The binder covers a surface of a DUF1871 domain-containing protein from Planctomycetaceae that is built largely from loops and the helix ends beside them. Exposed backbone and hydrophobic side chains lie at its center, with charged groups around the rim. Every structure and binding outcome described here comes from computation rather than experiment.

Target sequence: MKLNIENRKYEFVLRSLHERWDPIGIYSEDAPYDEYARYASGVIKLLELGSQVNEIYDYLFSVETLSIGLKGDPKRTLEFAEWIKDSYSDEFK

Starting 70-residue minibinder: SKEEEARRLYERAYERAVPETQRFLKENFERLMELYRKGIRLPGGFKPKGKPNPHLERFLQRLYRILFRQ

Co-folded model of the target and the binder:
Amino acid sequence: MKLNIENRKYEFVLRSLHERWDPIGIYSEDAPYDEYARYASGVIKLLELGSQVNEIYDYLFSVETLSIGLKGDPKRTLEFAEWIKDSYSDEFK
Amino acid sequence: SKEEEARRLYERAYERAVPETQRFLKENFERLMELYRKGIRLPGGFKPKGKPNPHLERFLQRLYRILFRQ
Repeated sequence: MKLNIENRKYEFVLRSLHERWDPIGIYSEDAPYDEYARYASGVIKLLELGSQVNEIYDYLFSVETLSIGLKGDPKRTLEFAEWIKDSYSDEFK
Repeated sequence: SKEEEARRLYERAYERAVPETQRFLKENFERLMELYRKGIRLPGGFKPKGKPNPHLERFLQRLYRILFRQ
């Protein structure tokens, strides 16, 4: 049971990073969820700690700018941070 | 088309990228399009020129797979 819920949390955040954030713009329905997989655990940790939206935003913005080499998109990344905080809470109450 | 799909994704990533990343993407996308035009398939997949981070390498390999999808 506990192992199963941890897998569901990982899969939810993993899919969300690819389907709803996707800073590179690479996602398609037949694409593997491997581009942003290394960040899923960090996002989960922030969510489980009850982190504020701006803390999730700062982490993700550092990923797209410092790790990937993009200009960064404050609006998209903030909207995603807001969405994932709400959706994760709803999905795993 | 496959070419239109790959170019659309390339242009999106290019527009979002900082200048150093733009140069890397442009050079390697030009190489991908040359392979595509000539029909040259790479059994081991596409290997970008330069020192990419893993994300940019995966992105270009994804474009290769789109162009050469069977």

In the starting model, binder R12 and R16 in helix 1 hydrogen-bond to the backbone of the target's D22–G25 loop, and binder residues 15–21 run along target G69–K71. From helix 3, binder H55 meets target E35, Y39 and I68, and binder F59 rests on target I24 and I26. All substitutions are in the binder, and each variant is compared with the parent, the best design up to that point.

With L56->M, the binder is predicted to bind more tightly. In helix 3, L56 only grazes target I68, whereas methionine settles against target L70. Its longer, flexible chain probably reaches hydrophobic surface that leucine cannot. This variant becomes the parent.

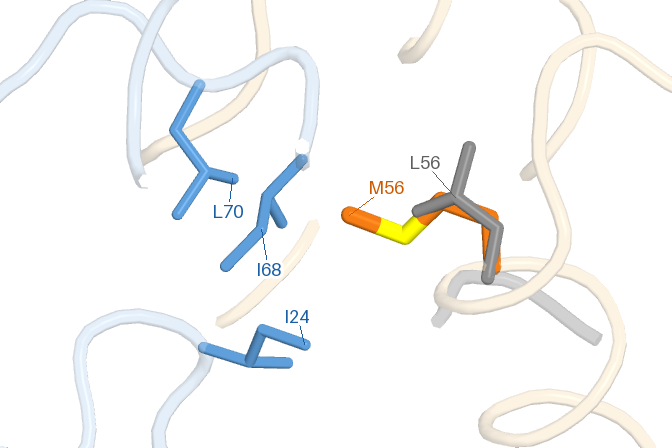
L56->M near target I24, I68 and L70, with the old side chain gray, the new one orange and target residues blue. The close-ups each come from a single predicted structure, whose polar contacts are dashed; some don't hold up in repeat predictions, and the text doesn't count them.

For A17->F + R62->K, predicted binding is diminished. Loop residue F17 reaches target I24 and L70, and K62 in helix 3 keeps the arginine's contact with target I26. However, binder R12, V18 and T21 lose contacts with target G25, L70 and G69, respectively, suggesting that the bulky ring displaces its neighbors.

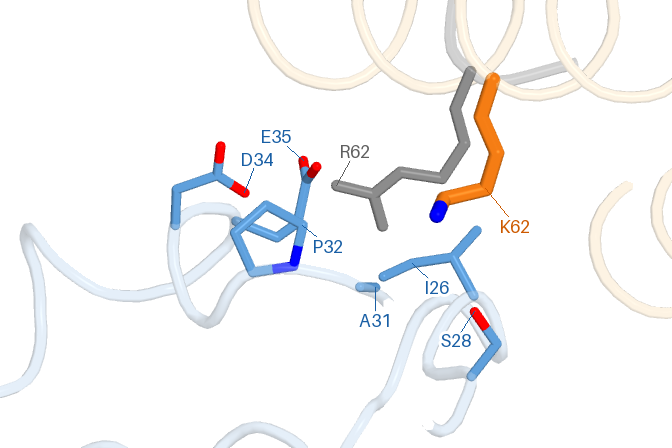
R62->K near target I26, A31 and D34.

There is reason to expect that A13->E + E15->Q + N53->S + R62->K makes binding much weaker. No reliable complex emerges, so the cause is unresolved. The changes put a charge beside target I24 and shorten the loop asparagine that hydrogen-bonds to the backbone of target I68.

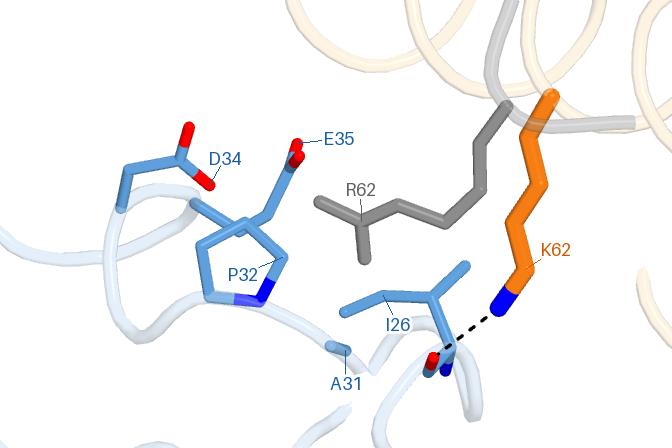
R62->K near target I26, D34 and E35.

The R16->E + V18->S variant is predicted to lose affinity. E16 turns a likely repulsion from target R76 into a salt bridge, but approaches the acidic target D73 and gives up contact with target I24 and hydrogen bonds to the backbone of target D22 and P23. S18 adds a hydrogen bond to target G69 while releasing valine's nonpolar contacts. The new charge pair apparently cannot cover the combined losses.

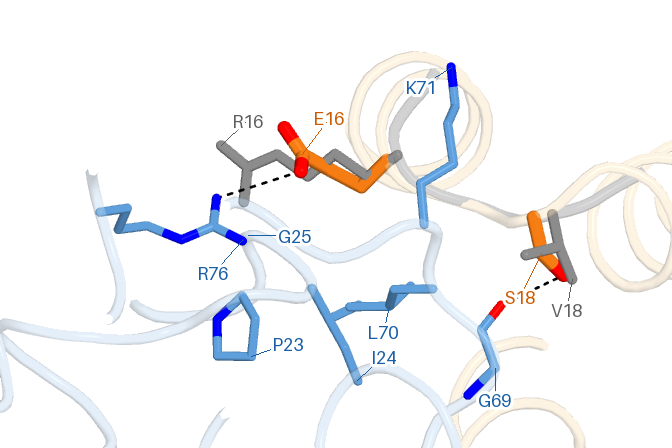
R16->E + V18->S near target P23, I24, G69 and R76.

For the binder carrying L9->N + R16->W + N53->D + R58->V, computed association is strongly disfavored, and its placement is uncertain. Tryptophan cannot reproduce arginine's array of hydrogen-bond donors, aspartate cannot donate to a backbone carbonyl, and valine cannot form R58's salt bridge with target E35. Any of these could contribute.

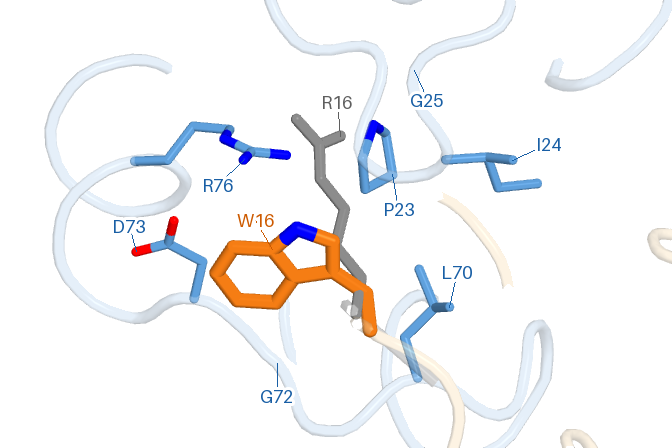
R16->W near target P23, I24 and R76.

E15->A + R16->Q + M56->E + R58->K presumably makes the binder far inferior to the parent. The model gives no dependable arrangement to inspect. Shortening R16 and placing a carboxylate where M56 meets target L70 are both plausible liabilities.

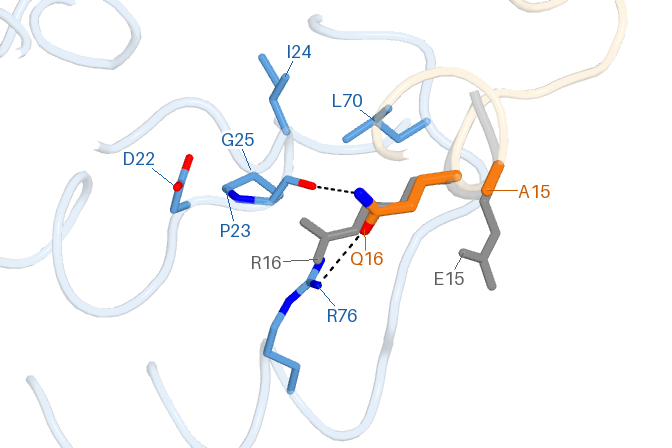
R16->Q + E15->A near target D22, P23 and R76.

Once V18->N + T21->V is introduced, modelled binding is tighter. Loop residue N18 keeps the main-chain hydrogen bond to target G69 and adds one from its side chain, though it leaves target L70 and K71. In helix 2, V21 replaces threonine's hydrogen bond to G69 with nonpolar contact. The positions in effect trade roles, which may suit the exposed glycine better. Both substitutions are carried forward.

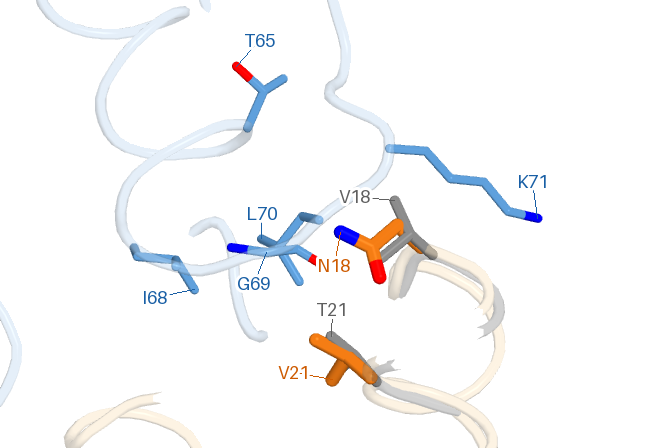
V18->N + T21->V near target G69, L70 and K71.

In E15->R + R16->Y + Q22->A + R58->I, predicted binding is greatly diminished. Positions 15 and 16 retain their main-chain bonds to target K71, but Y16 loses the hold on target D22–I24. Binder R12 shifts its hydrogen bonding from target G25 to P23 and I24, and A22 loses a marginal contact. I58 touches target E35 without a salt bridge, and binder H55 stops hydrogen-bonding to that glutamate. Polar anchoring thus seems to erode at both sites.

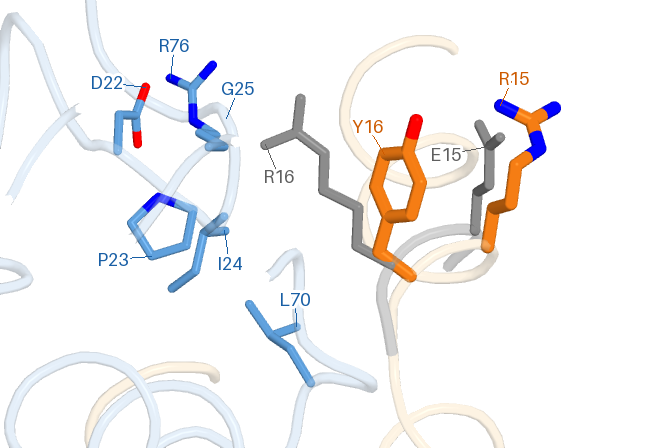
R16->Y + E15->R near target D22, P23 and I24.

R23->A is expected to make binding neither stronger nor weaker. Neither side chain at this helix 2 position engages the target consistently, which fits the neutral result. The parent is retained.

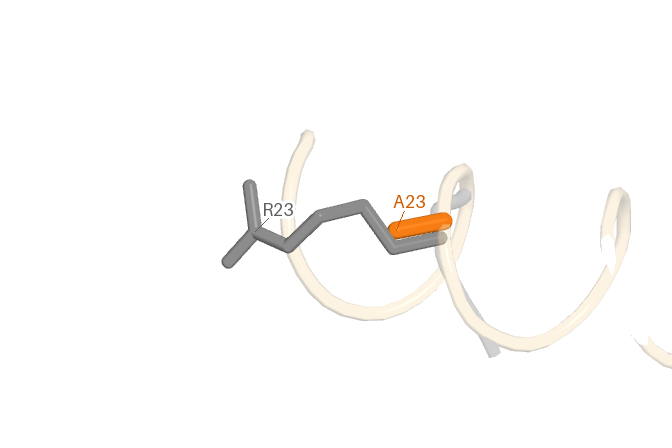
R23->A, with no target residue close enough to be drawn.

The N53->H + R62->Q variant loses affinity in the prediction. H53 does not preserve the hydrogen bond to the backbone of target I68. Q62 still lies against target I26 but, being neutral, forfeits the salt bridge that the parent makes with target D34. Either loss could account for the decline.

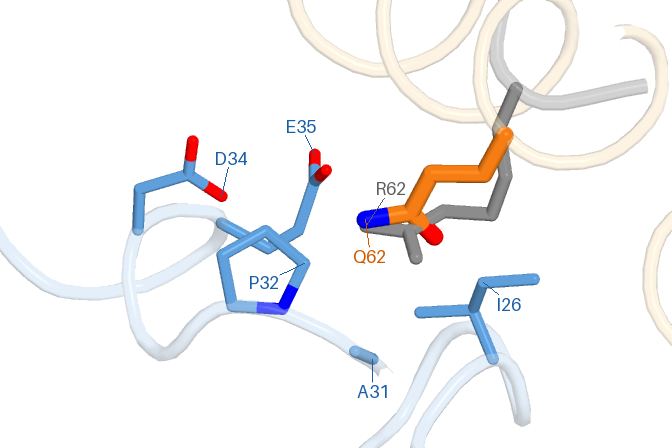
R62->Q near target I26 and D34.

With R12->Q + R16->S + V21->Y + F59->Q, modelled association is heavily disfavored, and no convincing complex forms. The variant removes both arginines that grip the target's D22–G25 loop, enlarges the residue against target G69, and makes the partner of target I24 and I26 polar. These effects cannot be separated.

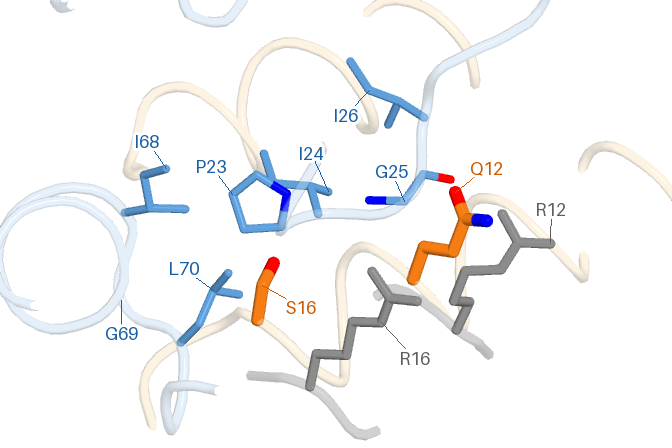
R16->S + R12->Q near target P23, I24 and G25, with the variant laid onto the earlier design's pose.

Q22->N + R58->K presumably makes the binder inferior to the parent. N22 loses a faint contact with target K71. K58 keeps the positive charge but hydrogen-bonds to the backbone of target D34 instead of pairing with target E35, hinting that arginine's reach and shape matter here.

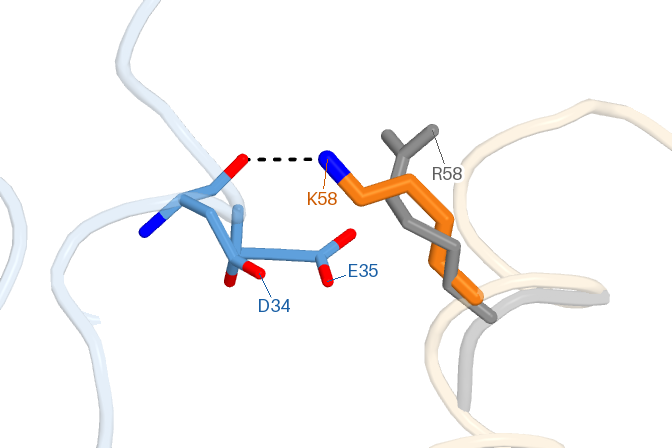
R58->K near target D34 and E35.

With E5->K + P43->K + L60->M + R62->F, the binder is computed to bind more tightly. K5 in helix 1 gains a salt bridge with target D30. F62 exchanges arginine's contacts with target I26 and D34 for nonpolar contact with target A31. Positions 43 and 60 have no consistent target contact before or after. The new charge pair and the ring are plausible contributors, although neither is tested alone. All four substitutions enter the parent.

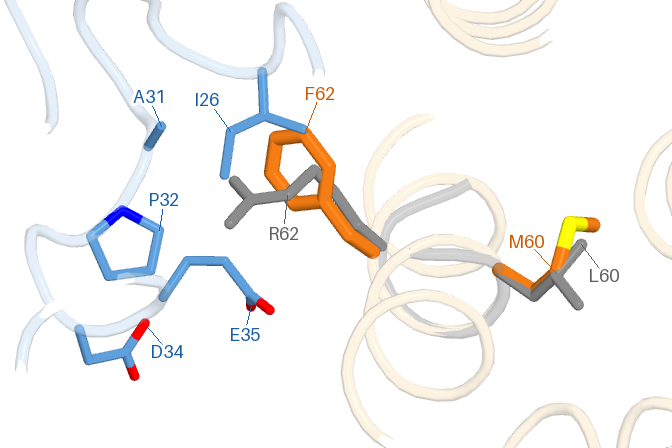
R62->F + L60->M near target I26, A31 and D34.

For R16->V + F59->Y, predicted binding falls sharply. Y59 covers target I24 and I26 as phenylalanine does. V16 keeps only the main-chain bond to target K71, losing its contacts with target D22–I24, and binder R12 loses its hydrogen bond to target G25. The contacts point toward position 16, though a cost from the tyrosine hydroxyl is not excluded.

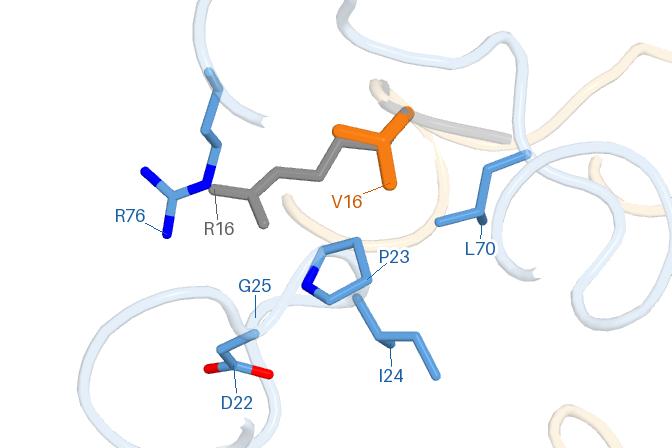
R16->V near target D22, P23, I24 and G25.

There is reason to expect far weaker binding from L9->F + R16->F + A17->D + Q22->R. The binder cannot be placed with any certainty. Likely burdens include the loss of R16's hydrogen-bond donors and a new negative charge next to target G69 and L70.

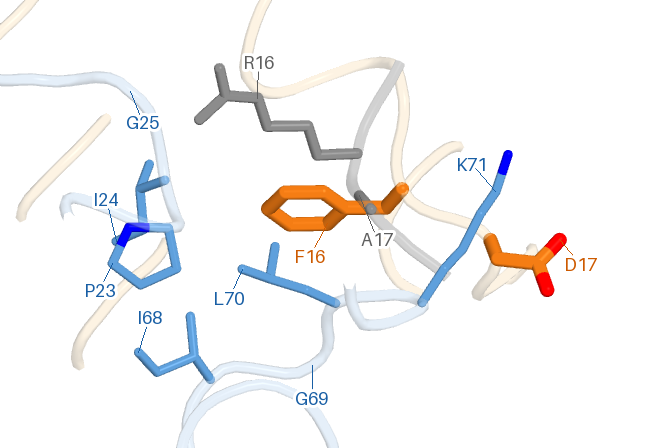
R16->F + A17->D near target I24, G69 and L70, with the variant laid onto the earlier design's pose.

The A17->E variant is predicted to lose much of its affinity. Alanine only brushes target G69–K71, yet this one change leaves no well-defined complex. Together with the earlier phenylalanine and aspartate variants, this suggests a tight space that accepts neither bulk nor a carboxylate.

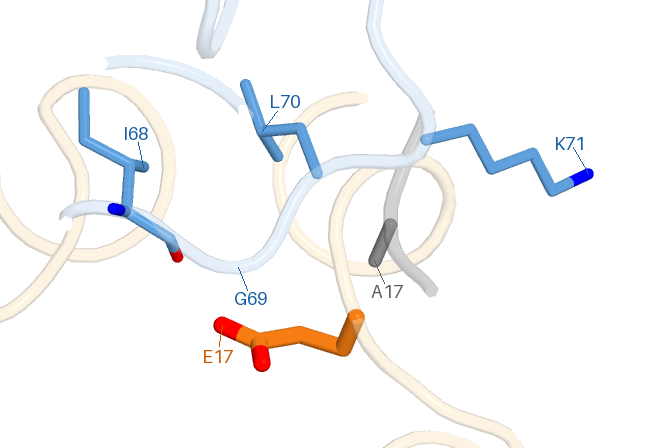
A17->E near target G69, L70 and K71, with the variant laid onto the earlier design's pose.

For the binder carrying R16->E + N18->E + H55->L + F62->R, computed association is far less favorable than the parent's. No trustworthy pose is available. Chemically, the variant strips out side chains that hydrogen-bond to the backbone of target D22, P23 and G69 and to target E35 and Y39, and it removes the ring next to target A31.

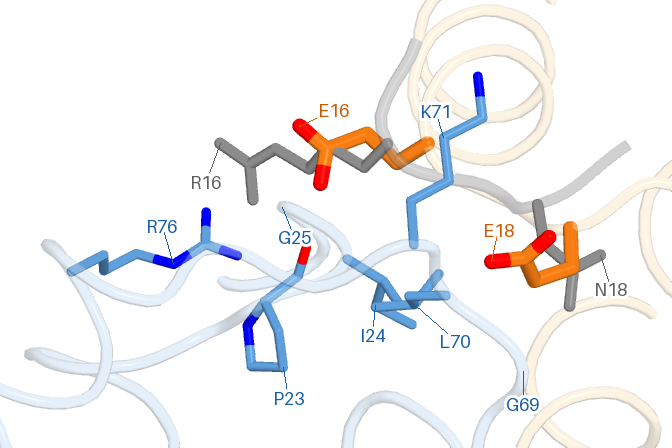
R16->E + N18->E near target P23, G69 and R76.

A13->E presumably makes the binder much inferior to the parent. In helix 1, glutamate presses on target I24, which alanine scarcely reaches. Binder H55 and M56 gain nonpolar contacts, but binder K5 loses its salt bridge with target D30, R12 its close contact with target G25, and R16 its hydrogen bond to target D22. A larger, charged residue seems to push the helix out of place, and could by itself explain the earlier variant containing it.

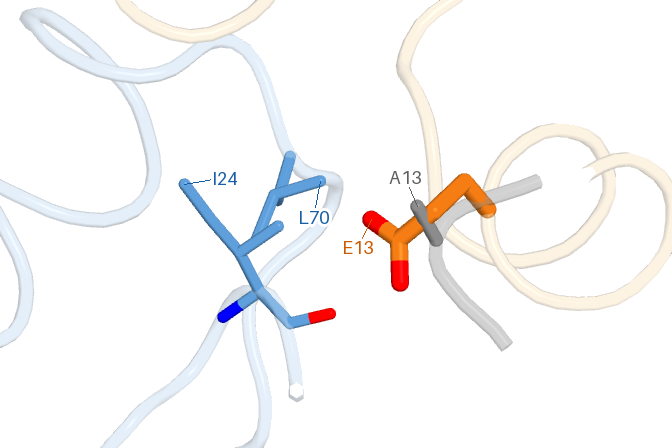
A13->E near target I24 and L70.

With L9->Y + A13->E + E15->N + R58->M, modelled binding is much looser, and the binder finds no settled position. A13->E is already damaging alone, and methionine cannot form a salt bridge with target E35. Little can be inferred about positions 9 and 15.

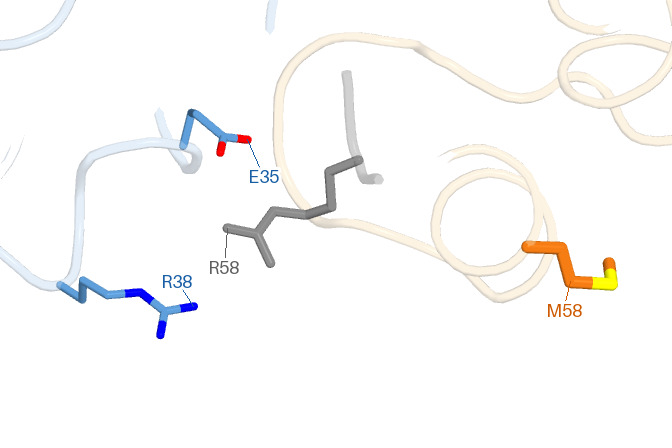
R58->M near target E35 and R38, with the variant laid onto the earlier design's pose.

The best design overall carries E5->K + V18->N + T21->V + P43->K + L56->M + L60->M + R62->F. It is predicted to bind far better than the starting design, through a confidently modelled interface.

Final sequence: SKEEKARRLYERAYERANPEVQRFLKENFERLMELYRKGIRLKGGFKPKGKPNPHMERFMQFLYRILFRQ

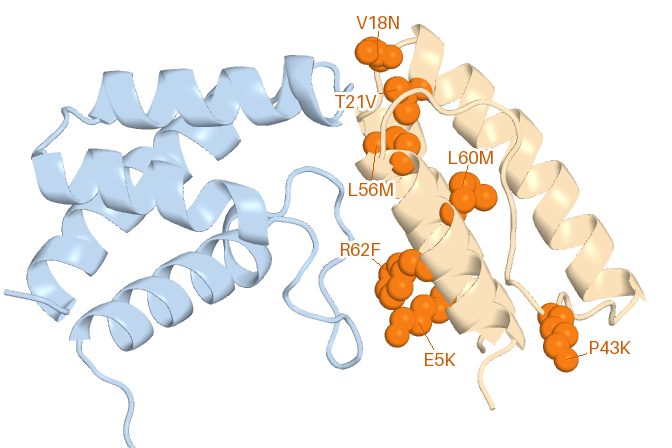
The final complex, with the target pale blue, the binder pale orange and side chains that differ from the start as orange spheres.

The predictions favor a binder that satisfies the exposed backbone of the target's loops. Binder R12 and R16 serve target G25 and D22–P23, while binder N18 and N53 serve target G69 and I68, and the binder's main chain pairs with target G69 and K71. Arginine appears preferred at position 16 despite the nearby target R76: every variant replacing it fares worse, although each carries other changes too.

Nonpolar contact comes from binder F59 on target I24 and I26, V21 on target G69 and F62 on target A31. Methionine is favored over leucine at binder position 56, though its contact with target L70 is not a steady feature of the final model. The acidic rim suits donors and positive charges, with binder H55 at target E35 and Y39, R58 at target E35, and K5 and R69 at target D30.

The clearest changes to avoid are glutamates at binder positions 13 and 17, each very costly alone in the predictions. These alanines make little contact themselves, but their small size probably lets the neighboring hydrogen-bonding residues reach the target.